# Designing a nanobody against a NIPSNAP protein

The target is a NIPSNAP protein from Microbacteriaceae.

Target sequence: MTERTFQLRHYTTVPEHFDGFVAWWARTLPPLRARHGFAVESAYGIRDRHQFIWVVSHPGDRAAFEAAERRYADAADRAAAFAGIPNWMETMDITFVDAVTTTAQEIDRQEPGEAPQ

Starting nanobody, numbered sequentially along the chain: EVQLVESGGGLVQPGGSLRLSCAASGRTDDIFYSAWFRQAPGQEREFVAGILELYGFILYADSVRGRFTNSRDNSKNTLYLQMNSLRAEDTAVYYCAATDDYYYIRTNKTEAYDYWGQGTLVTVSS

All structures and binding effects here are computed, not measured.

## 1. Y103→L

Here is the prediction for Y103→L: binding is about level. In the binder's CDR3 loop, tyrosine rests against target R62 and F96, which leucine only grazes. The ring's packing therefore seems dispensable. The starting design remains the current lead.

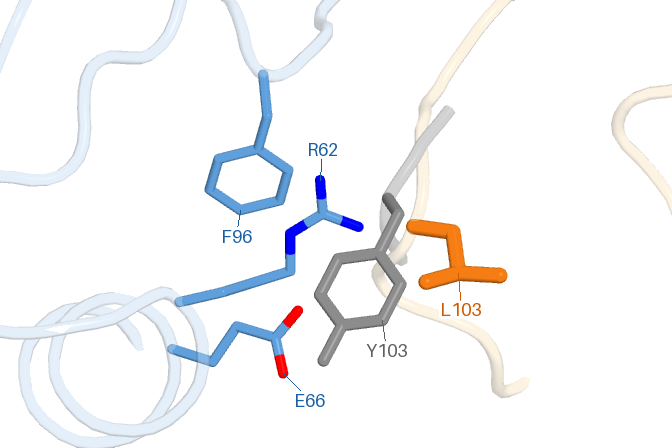
Y103→L beside target R62, E66 and F96, with the old side chain gray, the new one orange and target residues blue. The close-ups each come from a single predicted structure, whose polar contacts are dashed; the description keeps to bonds found in a majority of the models.

## 2. L59→F

If L59→F is applied, binding is expected to go down. This CDR2 leucine lies against target M89, E90, T91 and M92. Phenylalanine loses E90, and losses elsewhere include the backbone hydrogen bond between binder T107 and target M92. Binder D101 gains a salt bridge to target R62, but the bulkier ring may disturb the overall fit. Leucine stays.

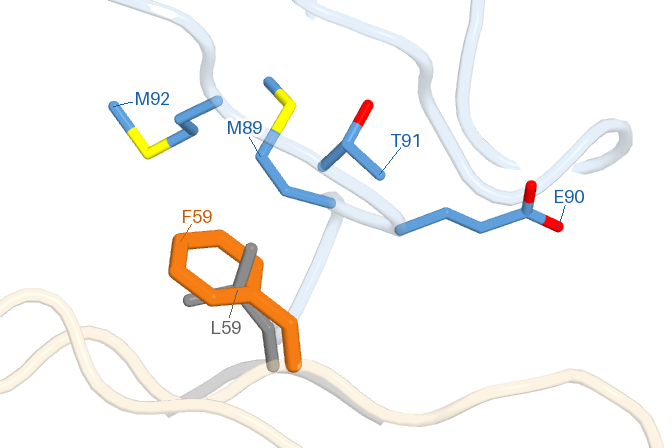
L59→F beside target M89, E90, T91 and M92.

## 3. Y55→T + F57→M

Upon Y55→T + F57→M, the complex is predicted to form far less readily. In CDR2, Y55 hydrogen-bonds to target R9 and E69 and leans on E69 and R78, while binder F57 meets target F82 and M92. Without these rings, the nanobody cannot be placed reliably. Neither substitution can be blamed alone, and both are dropped.

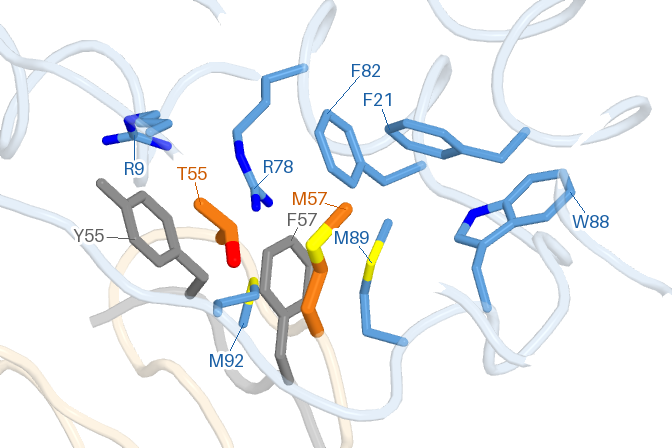
Y55→T + F57→M among target residues including R9, R78, F82 and M92.

## 4. I58→R

The expectation is that I58→R leaves binding essentially unchanged. The CDR2 isoleucine hardly reaches target N87, whereas arginine hydrogen-bonds to it through the backbone, which needs no particular side chain. Binder Y103 also gains a backbone bond to target T95. These additions bring no evident benefit, and the current lead stands.

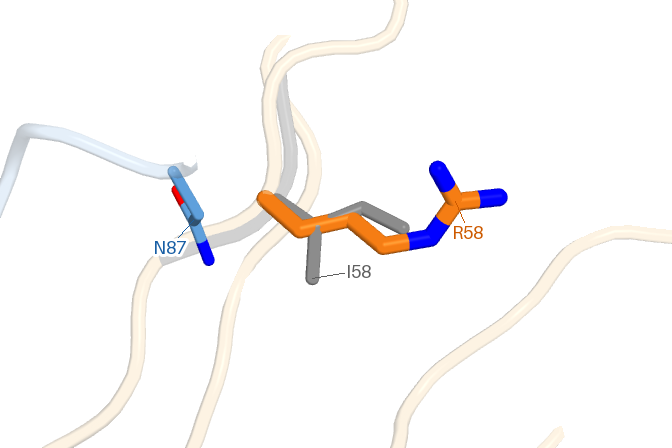
I58→R beside target N87.

## 5. T107→I

In the modelled complex, T107→I is a strongly affinity-reducing change. This CDR3 threonine nestles against target M92, pairs with it backbone to backbone, and hydrogen-bonds to its backbone through the side chain. Isoleucine yields no trustworthy binding arrangement, plausibly because it is larger and lacks the hydroxyl. Threonine is retained.

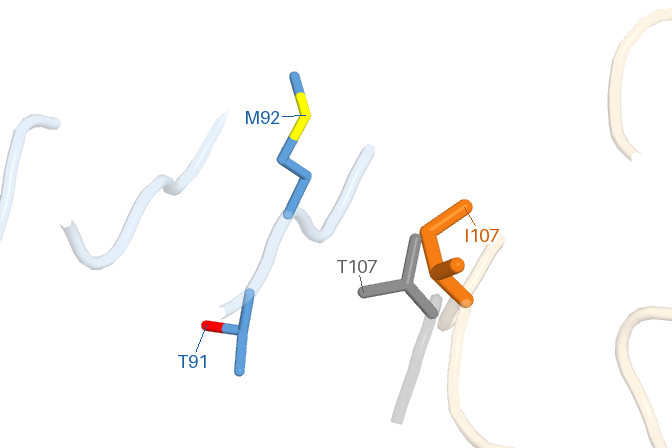
T107→I beside target T91 and M92.

## 6. N108→Q

The computed call for N108→Q is that binding is down. Either amide touches target T91 from CDR3. Binder Y102 gains contacts with target Q7, R9 and E69, but binder T107 loses its backbone pairing with target M92, and binder R65 leaves target V14. The longer side chain may unsettle the neighbouring pairing. The candidate is set aside.

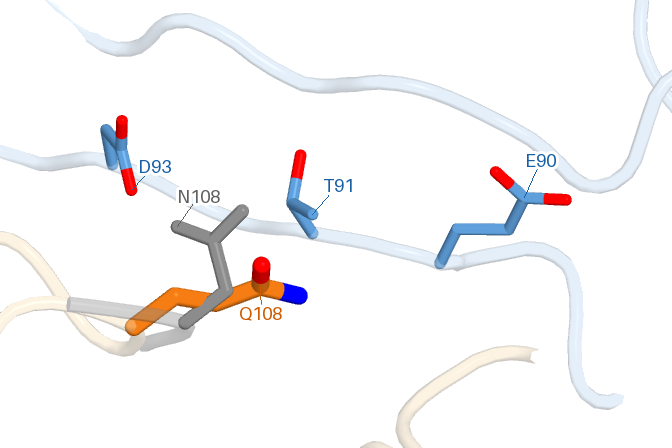
N108→Q beside target E90, T91 and D93.

## 7. F57→P

With F57→P applied, predicted binding falls sharply. Phenylalanine sits against target F82 and M92, while the proline candidate has no dependable placement. Proline removes the aromatic surface and constrains the backbone, and either could disrupt CDR2. The current lead is unchanged.

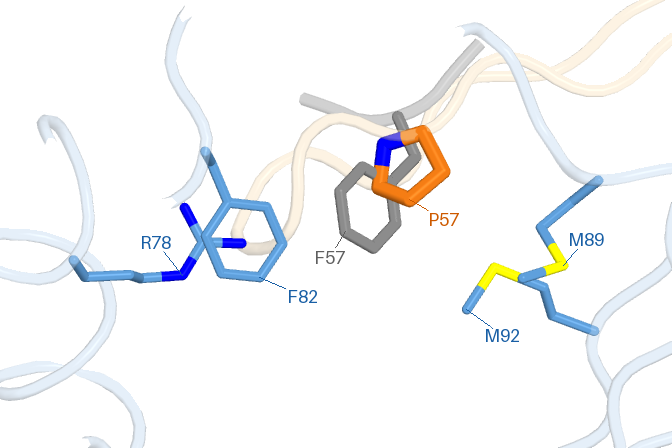
F57→P beside target R78, F82, M89 and M92.

## 8. Y102→S

Upon Y102→S, the complex is expected to form more readily. The CDR3 tyrosine lies against target E66, E69 and F96. Serine instead hydrogen-bonds to R62 and E66 on a target helix, suggesting that a small hydroxyl side chain suits this charged patch. Although binder R106 loses its packing against target D93, this candidate becomes the current lead.

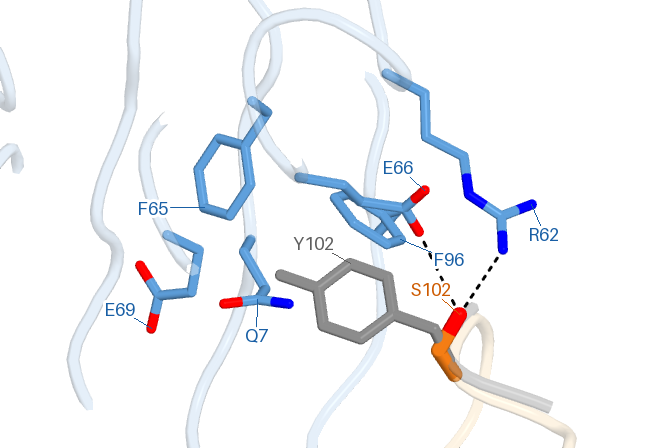
Y102→S among target residues including R62, E66, E69 and F96.

## 9. Y103→W + T107→I

The prediction is that Y103→W + T107→I greatly weakens binding. In the current lead, Y103 and T107 pair with the backbones of target F96 and M92, respectively. The candidate cannot be positioned with confidence. T107→I did this alone earlier, so we learn little about tryptophan. Neither is kept.

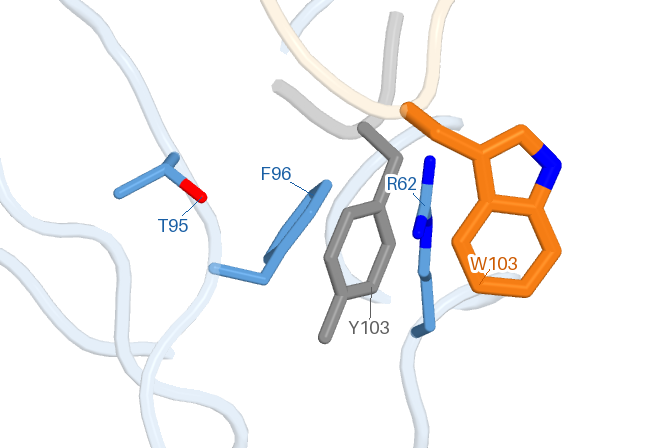
Y103→W beside target R62, T95 and F96.

## 10. L59→F + S102→N

As modelled, L59→F + S102→N reduces affinity severely. Phenylalanine loses target M89, and asparagine gives up serine's hydrogen bonds, merely brushing target E66 and F96. Binder T107 again loses its backbone pairing with target M92, as with L59→F alone. Both substitutions may contribute, and both are discarded.

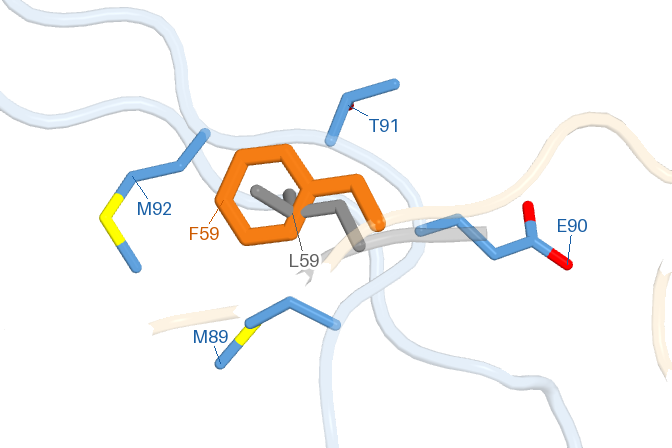
L59→F with target M89 through M92.

## 11. I58→V + R106→M

Here is the prediction for I58→V + R106→M: binding is far down. Valine keeps the backbone bond to target N87 that I58 makes in the current lead. In CDR3, both R106 and methionine only skim target D93. These local contacts explain little, though losses elsewhere include binder Y55's packing against target E69 and binder T107's backbone pairing with target M92. The current lead stands.

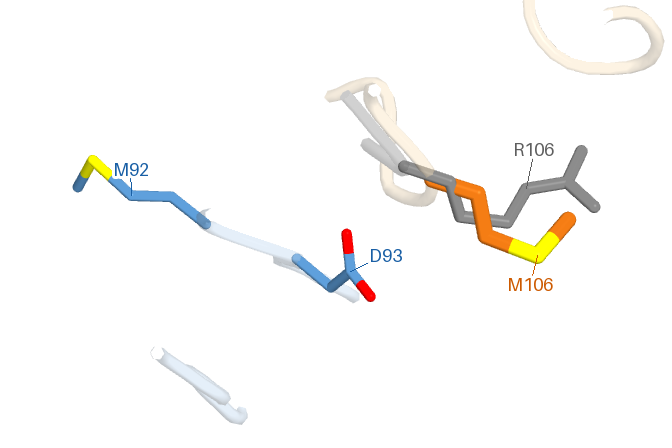
R106→M beside target M92 and D93.

## 12. I58→Q + Y104→M

If I58→Q + Y104→M is applied, binding is expected to decline. Glutamine preserves the backbone bond to target N87, and methionine in CDR3 touches target T95 as tyrosine does. Binder R106 even regains packing against target D93. The contacts do not explain the result, and the pair is dropped.

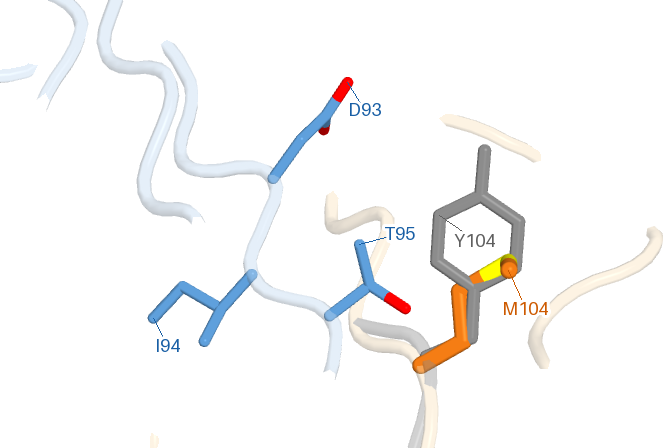
Y104→M beside target D93, I94 and T95.

## 13. Y55→W + F57→M

Upon Y55→W + F57→M, the complex is predicted to form more readily. Tryptophan loses the hydrogen bond to target R9 but keeps that to E69, adds packing against R78 and I94, and bonds to R78 through its own backbone. Methionine holds target M92 but loses F82. The broader ring may outweigh that loss, though this candidate alone cannot separate the effects. Both substitutions enter the current lead.

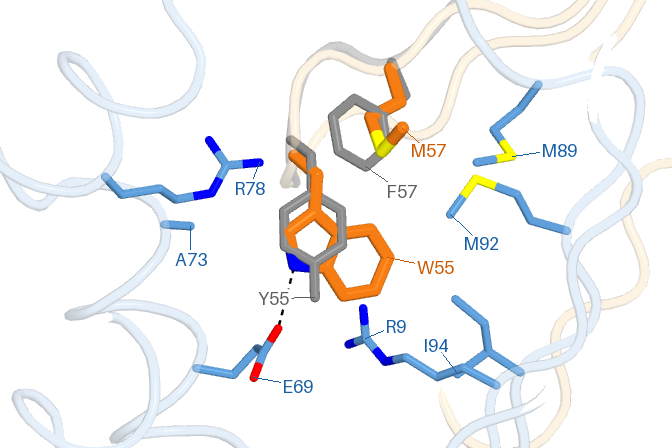
Y55→W + F57→M among target residues including R9, E69, R78, M92 and I94.

## 14. T107→S

The expectation is that T107→S weakens binding greatly. Serine retains the hydrogen bonds to target M92 but no longer packs against it, and binder L59 loses target T91. Together with the isoleucine result, this suggests that the site needs both threonine's hydroxyl and its methyl group. Threonine stays.

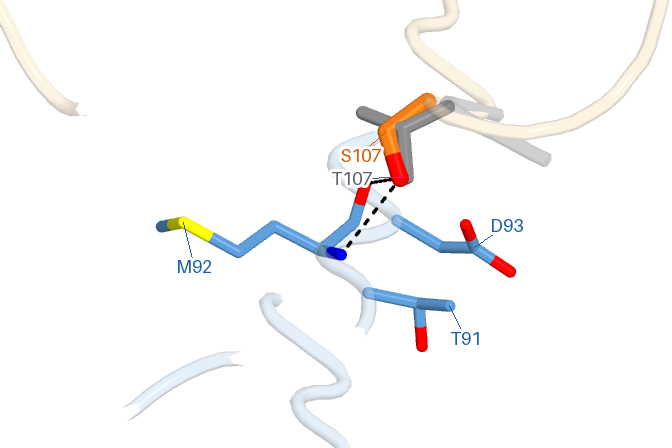
T107→S beside target T91, M92 and D93.

## 15. M57→F

In the modelled complex, M57→F is an affinity-enhancing change. Restoring phenylalanine keeps target M92 and recovers F82, probably a favorable meeting of aromatic rings. This also points to W55 as the source of the gain in candidate 13. The current lead now carries W55, F57 and S102.

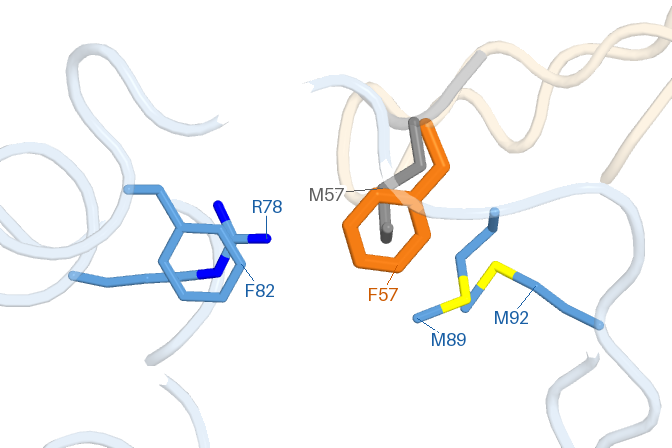
M57→F beside target R78, F82, M89 and M92.

## 16. W55→Y + T107→S

The computed call for W55→Y + T107→S is that binding is sharply down. Tyrosine recovers the hydrogen bond to target R9 but loses I94. Serine gains a backbone bond to target D93 while losing both packing and backbone pairing with M92. Earlier comparisons disfavor each substitution, so both probably contribute. Neither is carried forward.

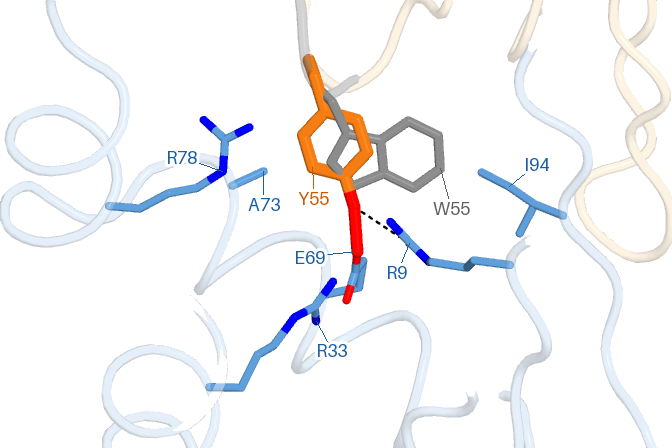
W55→Y among target residues including R9, E69, R78 and I94.

## 17. I105→V

With I105→V applied, predicted binding stays about flat. Both CDR3 residues touch target I94 and pair with its backbone, so isoleucine's extra carbon appears to add little. Isoleucine remains.

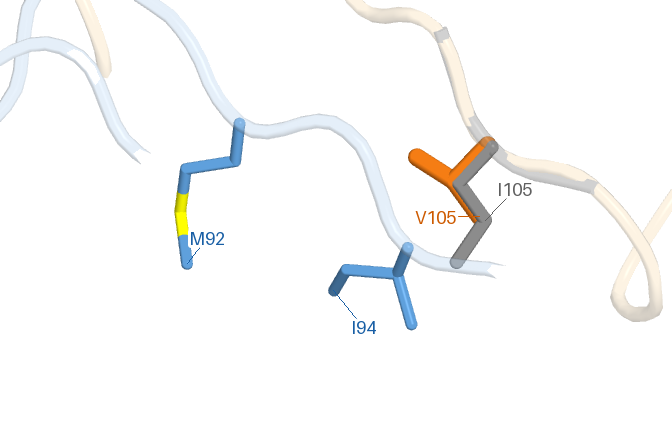
I105→V beside target M92 and I94.

## What this target wants from a binder

The best design carries Y55→W + Y102→S and is predicted to bind far better than the start, with a confidently modelled interface.

Final sequence: EVQLVESGGGLVQPGGSLRLSCAASGRTDDIFYSAWFRQAPGQEREFVAGILELWGFILYADSVRGRFTNSRDNSKNTLYLQMNSLRAEDTAVYYCAATDDSYYIRTNKTEAYDYWGQGTLVTVSS

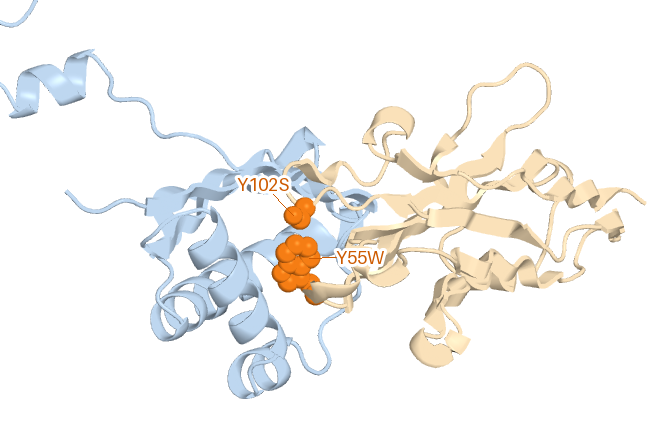
The final complex, with the target pale blue, the binder pale orange and the substituted side chains W55 and S102 as orange spheres.

The predictions favor a CDR3 that runs along the target's strand, with binder positions 103, 105 and 107 pairing with the backbones of target F96, I94 and M92. Leucine is tolerated at 103 and valine at 105, but 107 prefers threonine by a wide margin. At binder position 102, a small serine suits the charged target residues R62 and E66.

In CDR2, they favor tryptophan at 55, spanning target E69 and I94, phenylalanine at 57 against target F82 and M92, and leucine at 59 along target M89 to M92. They argue against proline at binder position 57, extra bulk at 59, a longer amide at 108, and replacing T107 with either isoleucine or serine.